# Editing a minibinder against a cyanobacterial RelE/ParE family toxin

Target, a type II toxin-antitoxin system RelE/ParE family toxin from Cyanobacteriota (possibly a single domain of it): MNYELEIKAEALADLEGLTQVVRDRIATKINWLAENFEYITPQPLTGNLTFLYKLRVGDYRVLYSFSTEKKIITVHQIGHRRDIYRA

Starting binder, 92 residues: MEEVAEALRRISRASIEELRRRGASKKALAFVSMEFMDITEILKEGDVEVARRLLREDVEEIRRQFPPEEAELMERSYAEVREEMKRLLGLQ

The predicted pose of the binder on its target:
Amino acid sequence: MNYELEIKAEALADLEGLTQVVRDRIATKINWLAENFEYITPQPLTGNLTFLYKLRVGDYRVLYSFSTEKKIITVHQIGHRRDIYRA
Amino acid sequence: MEEVAEALRRISRASIEELRRRGASKKALAFVSMEFMDITEILKEGDVEVARRLLREDVEEIRRQFPPEEAELMERSYAEVREEMKRLLGLQ
Repeated sequence: MNYELEIKAEALADLEGLTQVVRDRIATKINWLAENFEYITPQPLTGNLTFLYKLRVGDYRVLYSFSTEKKIITVHQIGHRRDIYRA
Repeated sequence: MEEVAEALRRISRASIEELRRRGASKKALAFVSMEFMDITEILKEGDVEVARRLLREDVEEIRRQFPPEEAELMERSYAEVREEMKRLLGLQ
């Protein structure tokens, strides 16, 4: 039961700012998220203020949304945990 | 750190196989397998404090997500990996 991945342009740009090792780790875990989403409890971002969820990758965070109906995970932003909540 | 990461990877695989033998759910196996891979790669990169934080945060997440009996099995696997990491790195 694999979810499809959609990666927004901003998230792709975020990835370009990271080292190759970190990019590979993040990409691996995003793919794992999509392949295993039926077994995963999504973690909401900060107090349920949005429909965004977070995936932890070391000190980095991947912000995503999903549609159970369309079986799509959409990655919106990727960044260091200290930076990703600034706005 | 390459040698430490390889040693940790080996104990991680053994620990996951033991979870499987004990009947751990696919949810538990998926969680532990991905997290141990993540931790091992972080250690290979030399980020010991990040790896230690992830081990700790994962145990908290396990307690939230999994039934108590399954959480206990998973926490044993984490304890094995944590203790081996400490031994290999000379930590307290």

The site on the target spanned helical residues (V21, R25, T28, K29, W32, N36), strand residues (R56, V57, R61) and loop residues (Y39, I40, T41, Q43, G58, D59, R81). In the starting design, the binder's helix 2 lay against the target's helical residues and Y39, while its helix 3 reached D59 and Q43.

None of these binders was made or assayed, so all structures and binding effects are computed predictions. Each candidate was built from the incumbent, the best design up to that point, and compared with it.

## Contacts with the charged face

The first candidate combined R to Y at position 53 with E to Y at position 57, and was predicted to bind far worse. Binder R53 had formed a salt bridge with target D59 while lying near the like-charged R81, and binder E57 had only grazed target R56. The candidate had no reliable pose, and the effects of the tyrosines could not be separated.

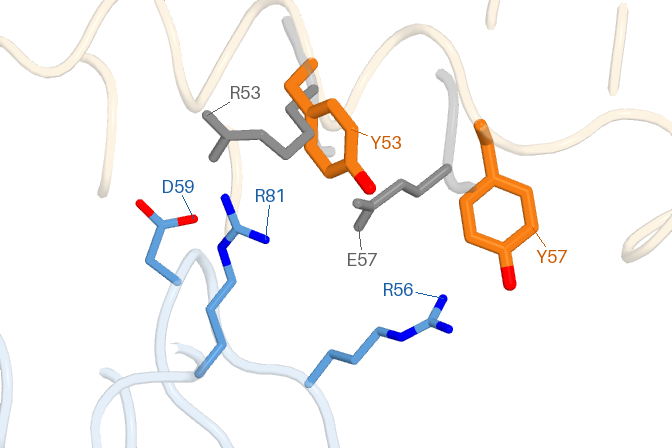
R to Y at 53 and E to Y at 57, laid onto the earlier pose near target R56, D59 and R81, with old side chains in gray, new ones in orange and target residues in blue. Throughout, dashed lines are the polar contacts of just the one model drawn; a bond that most other predictions lack is treated as absent in the text.

Pairing V to Y at position 50 with E to V at position 61 also gave far worse predicted binding. Binder V50 had rested against target D59, and binder E61 had hydrogen-bonded to target Q43. Added bulk at 50 or the missing polar group at 61 could have been responsible, but the model was too uncertain to say which.

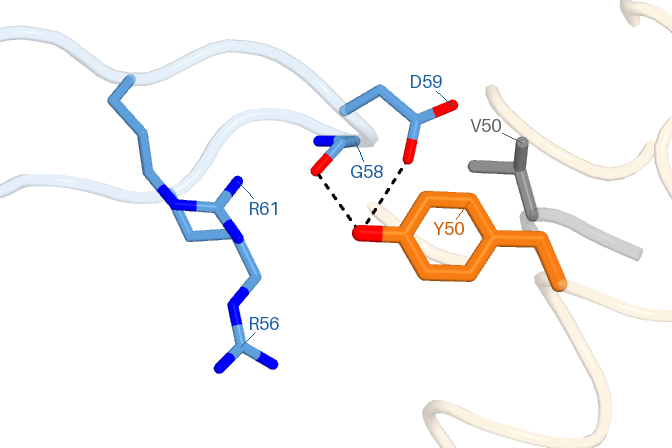
V to Y at 50, with target R56, G58, D59 and R61.

With E to R at position 45, the binder was predicted to bind far worse. The glutamate had lain against target V21 and R25 and formed a salt bridge with the latter. No dependable pose emerged, plausibly because the edit replaced an attraction with repulsion between arginines.

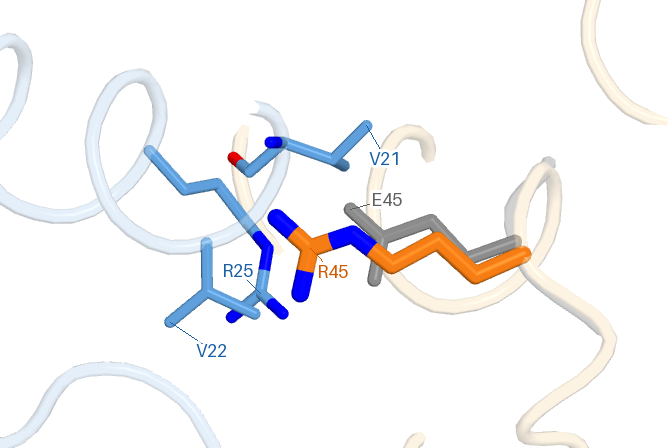
E to R at 45, laid onto the earlier pose beside target V21, V22 and R25.

The edit D to N at position 38 was predicted to weaken binding greatly. Binder D38 had formed a salt bridge with target K29, and the candidate could not be placed with confidence. Asparagine keeps the size of aspartate but drops its charge, which suggested that the charge mattered in this version of the interface.

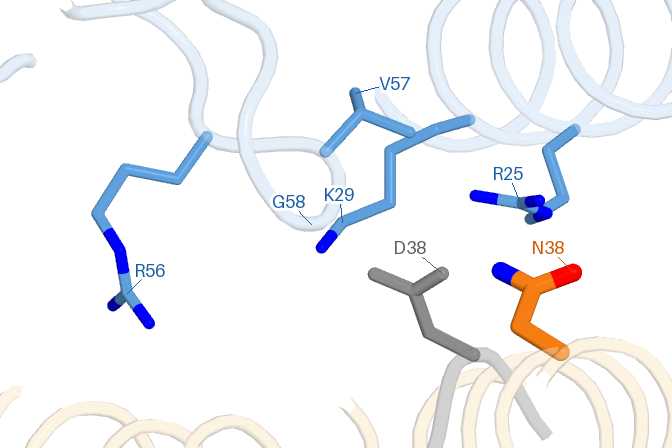
D to N at 38, with target R25, K29, R56, V57 and G58.

Changing D to Y at position 38 likewise led to far worse predicted binding. Tyrosine removed the charge that had paired with target K29 and added a large ring, which may have been hard to accommodate. Again the pose was unresolved, and the starting design remained the incumbent.

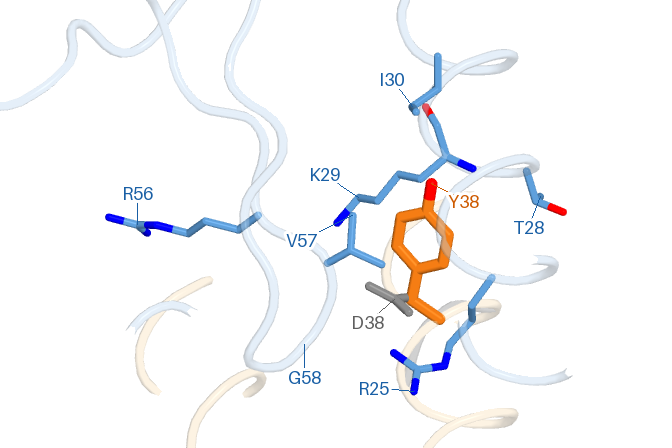
D to Y at 38, laid onto the earlier pose among target R25, T28, K29, I30, R56, V57 and G58.

## Around target G58

A candidate with L to N at position 54 was predicted to bind better and became the incumbent. The leucine, on helix 3, had made no consistent contact with the target. The asparagine settled against target R56 and G58, hydrogen-bonding to R56 (including through backbone) and to the backbone of G58. Binder E35 also gained a salt bridge with R56. A small amide can both donate and accept hydrogen bonds, which probably suited the exposed backbone here better than a hydrocarbon did.

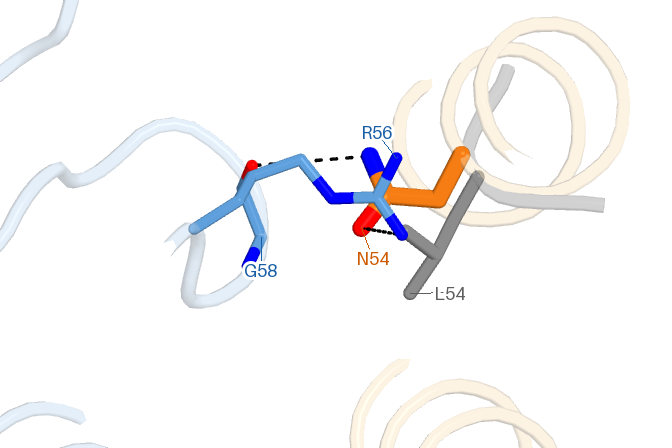
L to N at 54, with target R56 and G58.

Substituting I to L at position 42 left predicted binding essentially unchanged. The isoleucine had leaned on target R25, whereas the leucine lay against target G58, and binder N54 lost its hydrogen bond to the G58 backbone. The exchange brought no evident advantage, so I42 was retained.

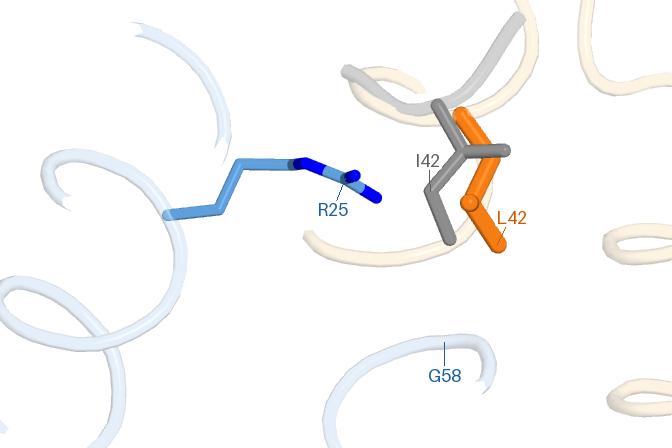
I to L at 42, with target R25 and G58.

## Helix 2 opposite target K29

The candidate carrying M to D at position 34 was predicted to bind far worse and had no credible pose. The methionine had packed against target K29 and W32. Although aspartate might have paired with the lysine, a charged group close to the tryptophan ring probably paid too high a price for shedding water.

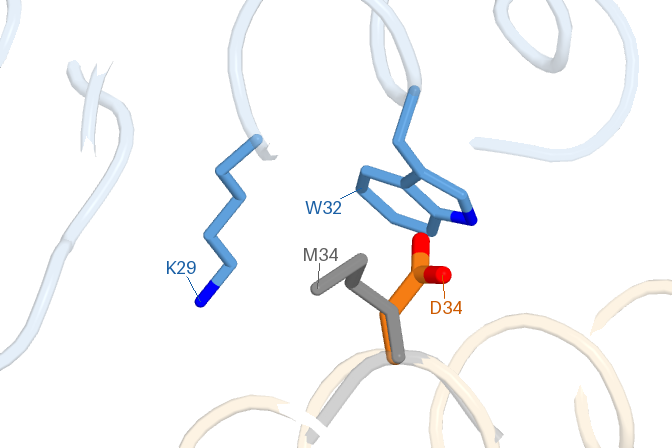
M to D at 34, laid onto the earlier pose beside target K29 and W32.

Together, M to G at position 34 and D to T at position 38 were predicted to improve binding, and both were carried forward. The methionine's packing gave way to a hydrogen bond from the G34 backbone to target K29, and T38 hydrogen-bonded to K29 in place of the salt bridge. Elsewhere, binder M37 gained contact with target W32, binder D47 formed a salt bridge with target R25, and binder E57 met target R56. Binder E35 and N54 lost their polar bonds to R56.

Removing the side chain at 34 may have let helix 2 seat differently, although this candidate could not apportion credit between the edits. It did show that a charge at 38 was dispensable in this setting.

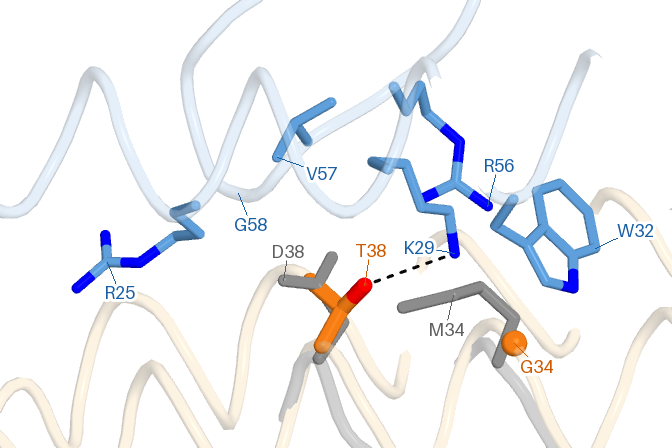
D to T at 38 and M to G at 34, with target R25, K29, W32, R56, V57 and G58.

Predicted binding was worse with E to Y at position 35. The glutamate had formed a salt bridge with target K29, which the tyrosine scarcely reached. A new backbone hydrogen bond from binder A30 to target W32 apparently did not make up for the lost charge pair.

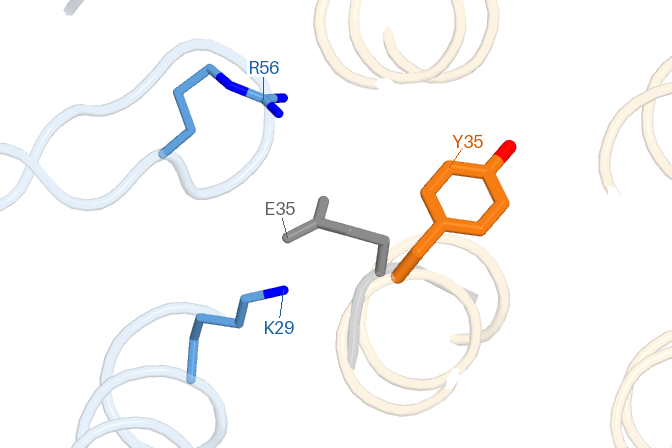
E to Y at 35, with target K29 and R56.

## The salt bridges of helices 2 and 3

The edit R to I at position 53 was predicted to make the binder bind worse. Isoleucine gave up the salt bridge with target D59 and found no lasting contact of its own. The attraction to D59 therefore seemed to outweigh any repulsion between the binder's arginine and target R81.

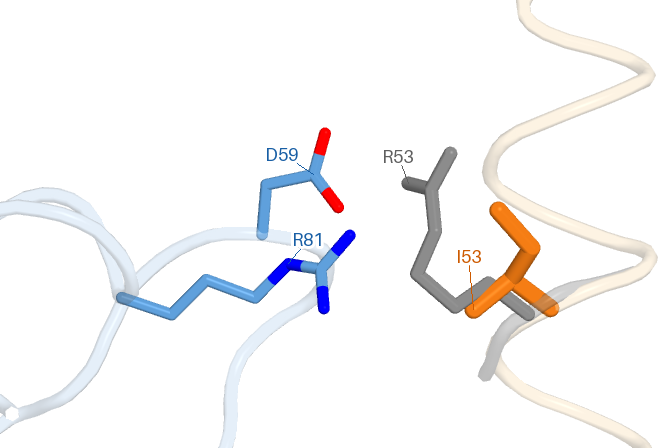
R to I at 53, with target D59 and R81.

For E to W at position 35, the prediction was far worse binding. Like tyrosine, tryptophan only brushed target K29 where glutamate had formed a salt bridge. Binder N54 also lost its hydrogen bond to the target G58 backbone. That same loss had been tolerated with leucine at 42, so the contacts did not fully explain the size of the drop.

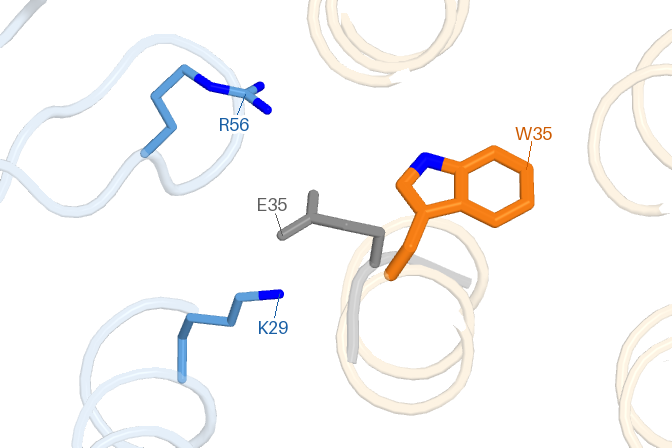
E to W at 35, with target K29 and R56.

Combining E to L at position 35 with D to N at position 58 was predicted to impair binding severely. In the incumbent, binder E35 paired with target K29 and binder D58 with target R56. With both acids neutralized, no trustworthy pose was found. The result agreed with the other edits at 35 but did not establish the importance of D58 alone.

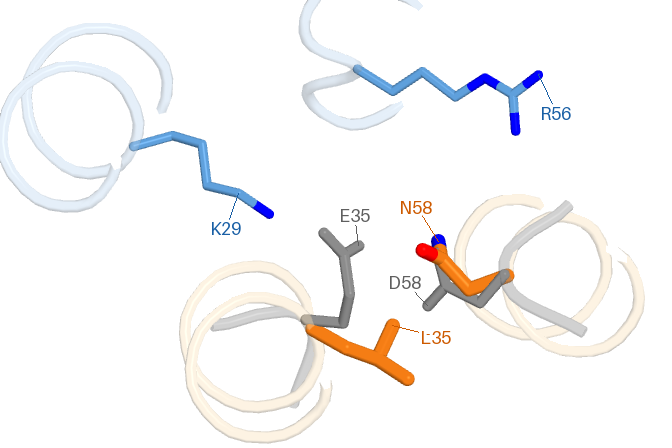
E to L at 35 and D to N at 58, with target K29 and R56.

A charge reversal, E to K at position 61, was predicted to bind worse. The glutamate had touched target Q43 and formed a salt bridge with target R56, while the lysine put a positive charge beside that arginine. Binder E57 also lost its packing against R56 and its salt bridge with target R61. New contacts from binder E35 and N54 to R56, and from binder T38 to target V57, were evidently insufficient to compensate.

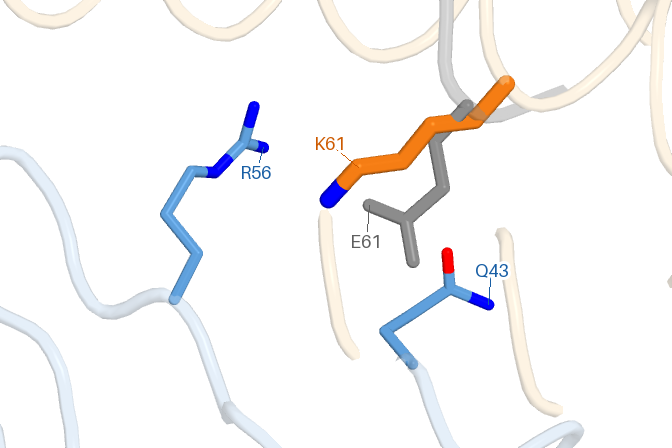
E to K at 61, with target Q43 and R56.

## The surface around target W32

Reverting G to M at position 34, with T38 still present, gave worse predicted binding. Methionine again packed against target K29 and W32, replacing the backbone hydrogen bond to K29. However, binder M37 lost contact with target T28 and W32, and binder T38 lost its hydrogen bond to K29. This comparison isolated a benefit of glycine alongside T38, most likely that it left room for its neighbours to reach the target.

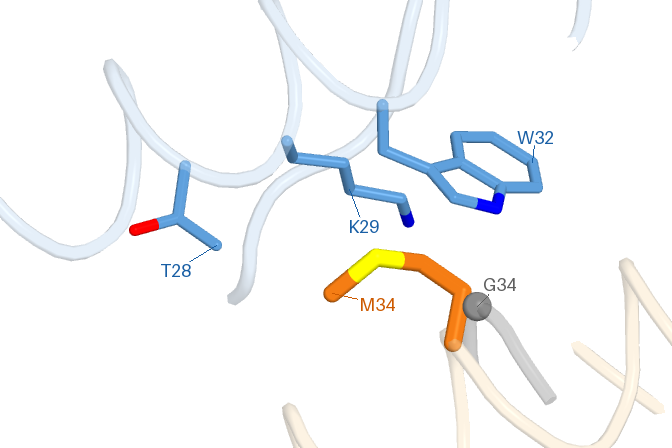
G to M at 34, with target T28, K29 and W32.

With A to V at position 30, the candidate was predicted to bind better and replaced the incumbent. Alanine had been only in slight contact with target W32, N36 and Y39. Valine packed against all of them and against target I40, suggesting that its extra methyl groups filled a largely hydrophobic recess.

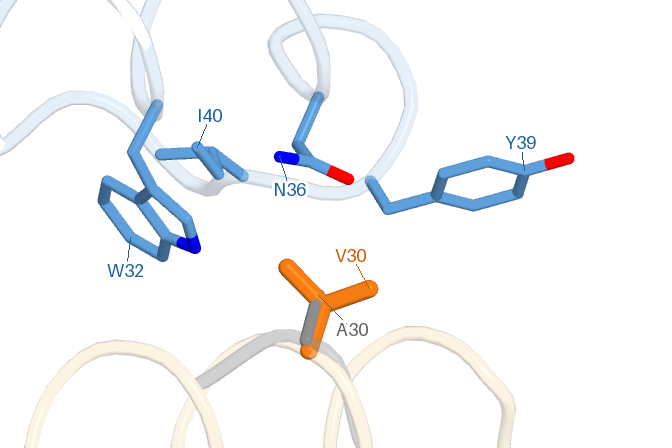
A to V at 30, with target W32, N36, Y39 and I40.

## The assembled interface

The best design overall carried A to V at position 30, M to G at position 34, D to T at position 38 and L to N at position 54. It was predicted to bind far better than the starting design, with a confidently modelled interface.

Final binder: MEEVAEALRRISRASIEELRRRGASKKALVFVSGEFMTITEILKEGDVEVARRNLREDVEEIRRQFPPEEAELMERSYAEVREEMKRLLGLQ

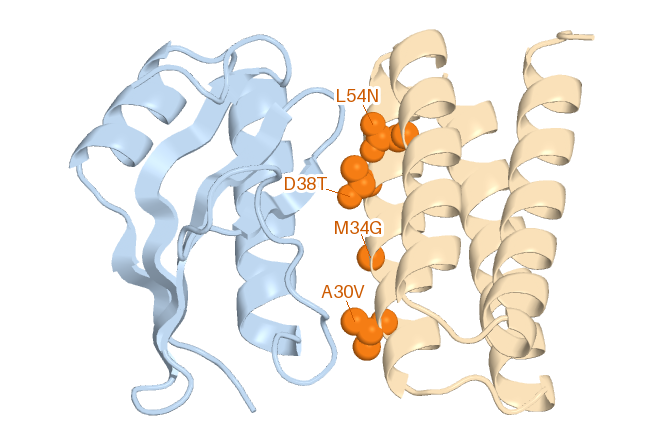
The whole final complex, with the target in pale blue, the binder in pale orange and the side chains that differ from the start as orange spheres.

On helix 2, the predictions favored a compact hydrophobic residue, valine, at position 30, against target W32, N36, Y39 and I40. They preferred glycine at 34 together with threonine at 38, an arrangement in which both hydrogen-bonded to target K29 and binder M37 lay against target T28 and W32. Position 35 did best as an acid paired with K29. Near target R25, the favored design kept the acids E45 and D47, with D47 supplying the salt bridge, and position 42 accepted either isoleucine or leucine.

On helix 3, the predictions favored arginine at 53 for target D59, asparagine at 54 for the target G58 backbone, and glutamate at 61 for target R56. Binder E57 and D58 also paired with R56, though neither was edited alone.

The changes to avoid, by these predictions, were positive charge at 45 or 61, aromatic rings at 35, isoleucine at 53, and aspartate or a return to methionine at 34. Asparagine and tyrosine at 38 were also disfavored, at least while M34 was present. Overall, the models favored acids facing the target's basic side chains, a small polar group at its exposed backbone, and modest hydrophobic bulk beside W32.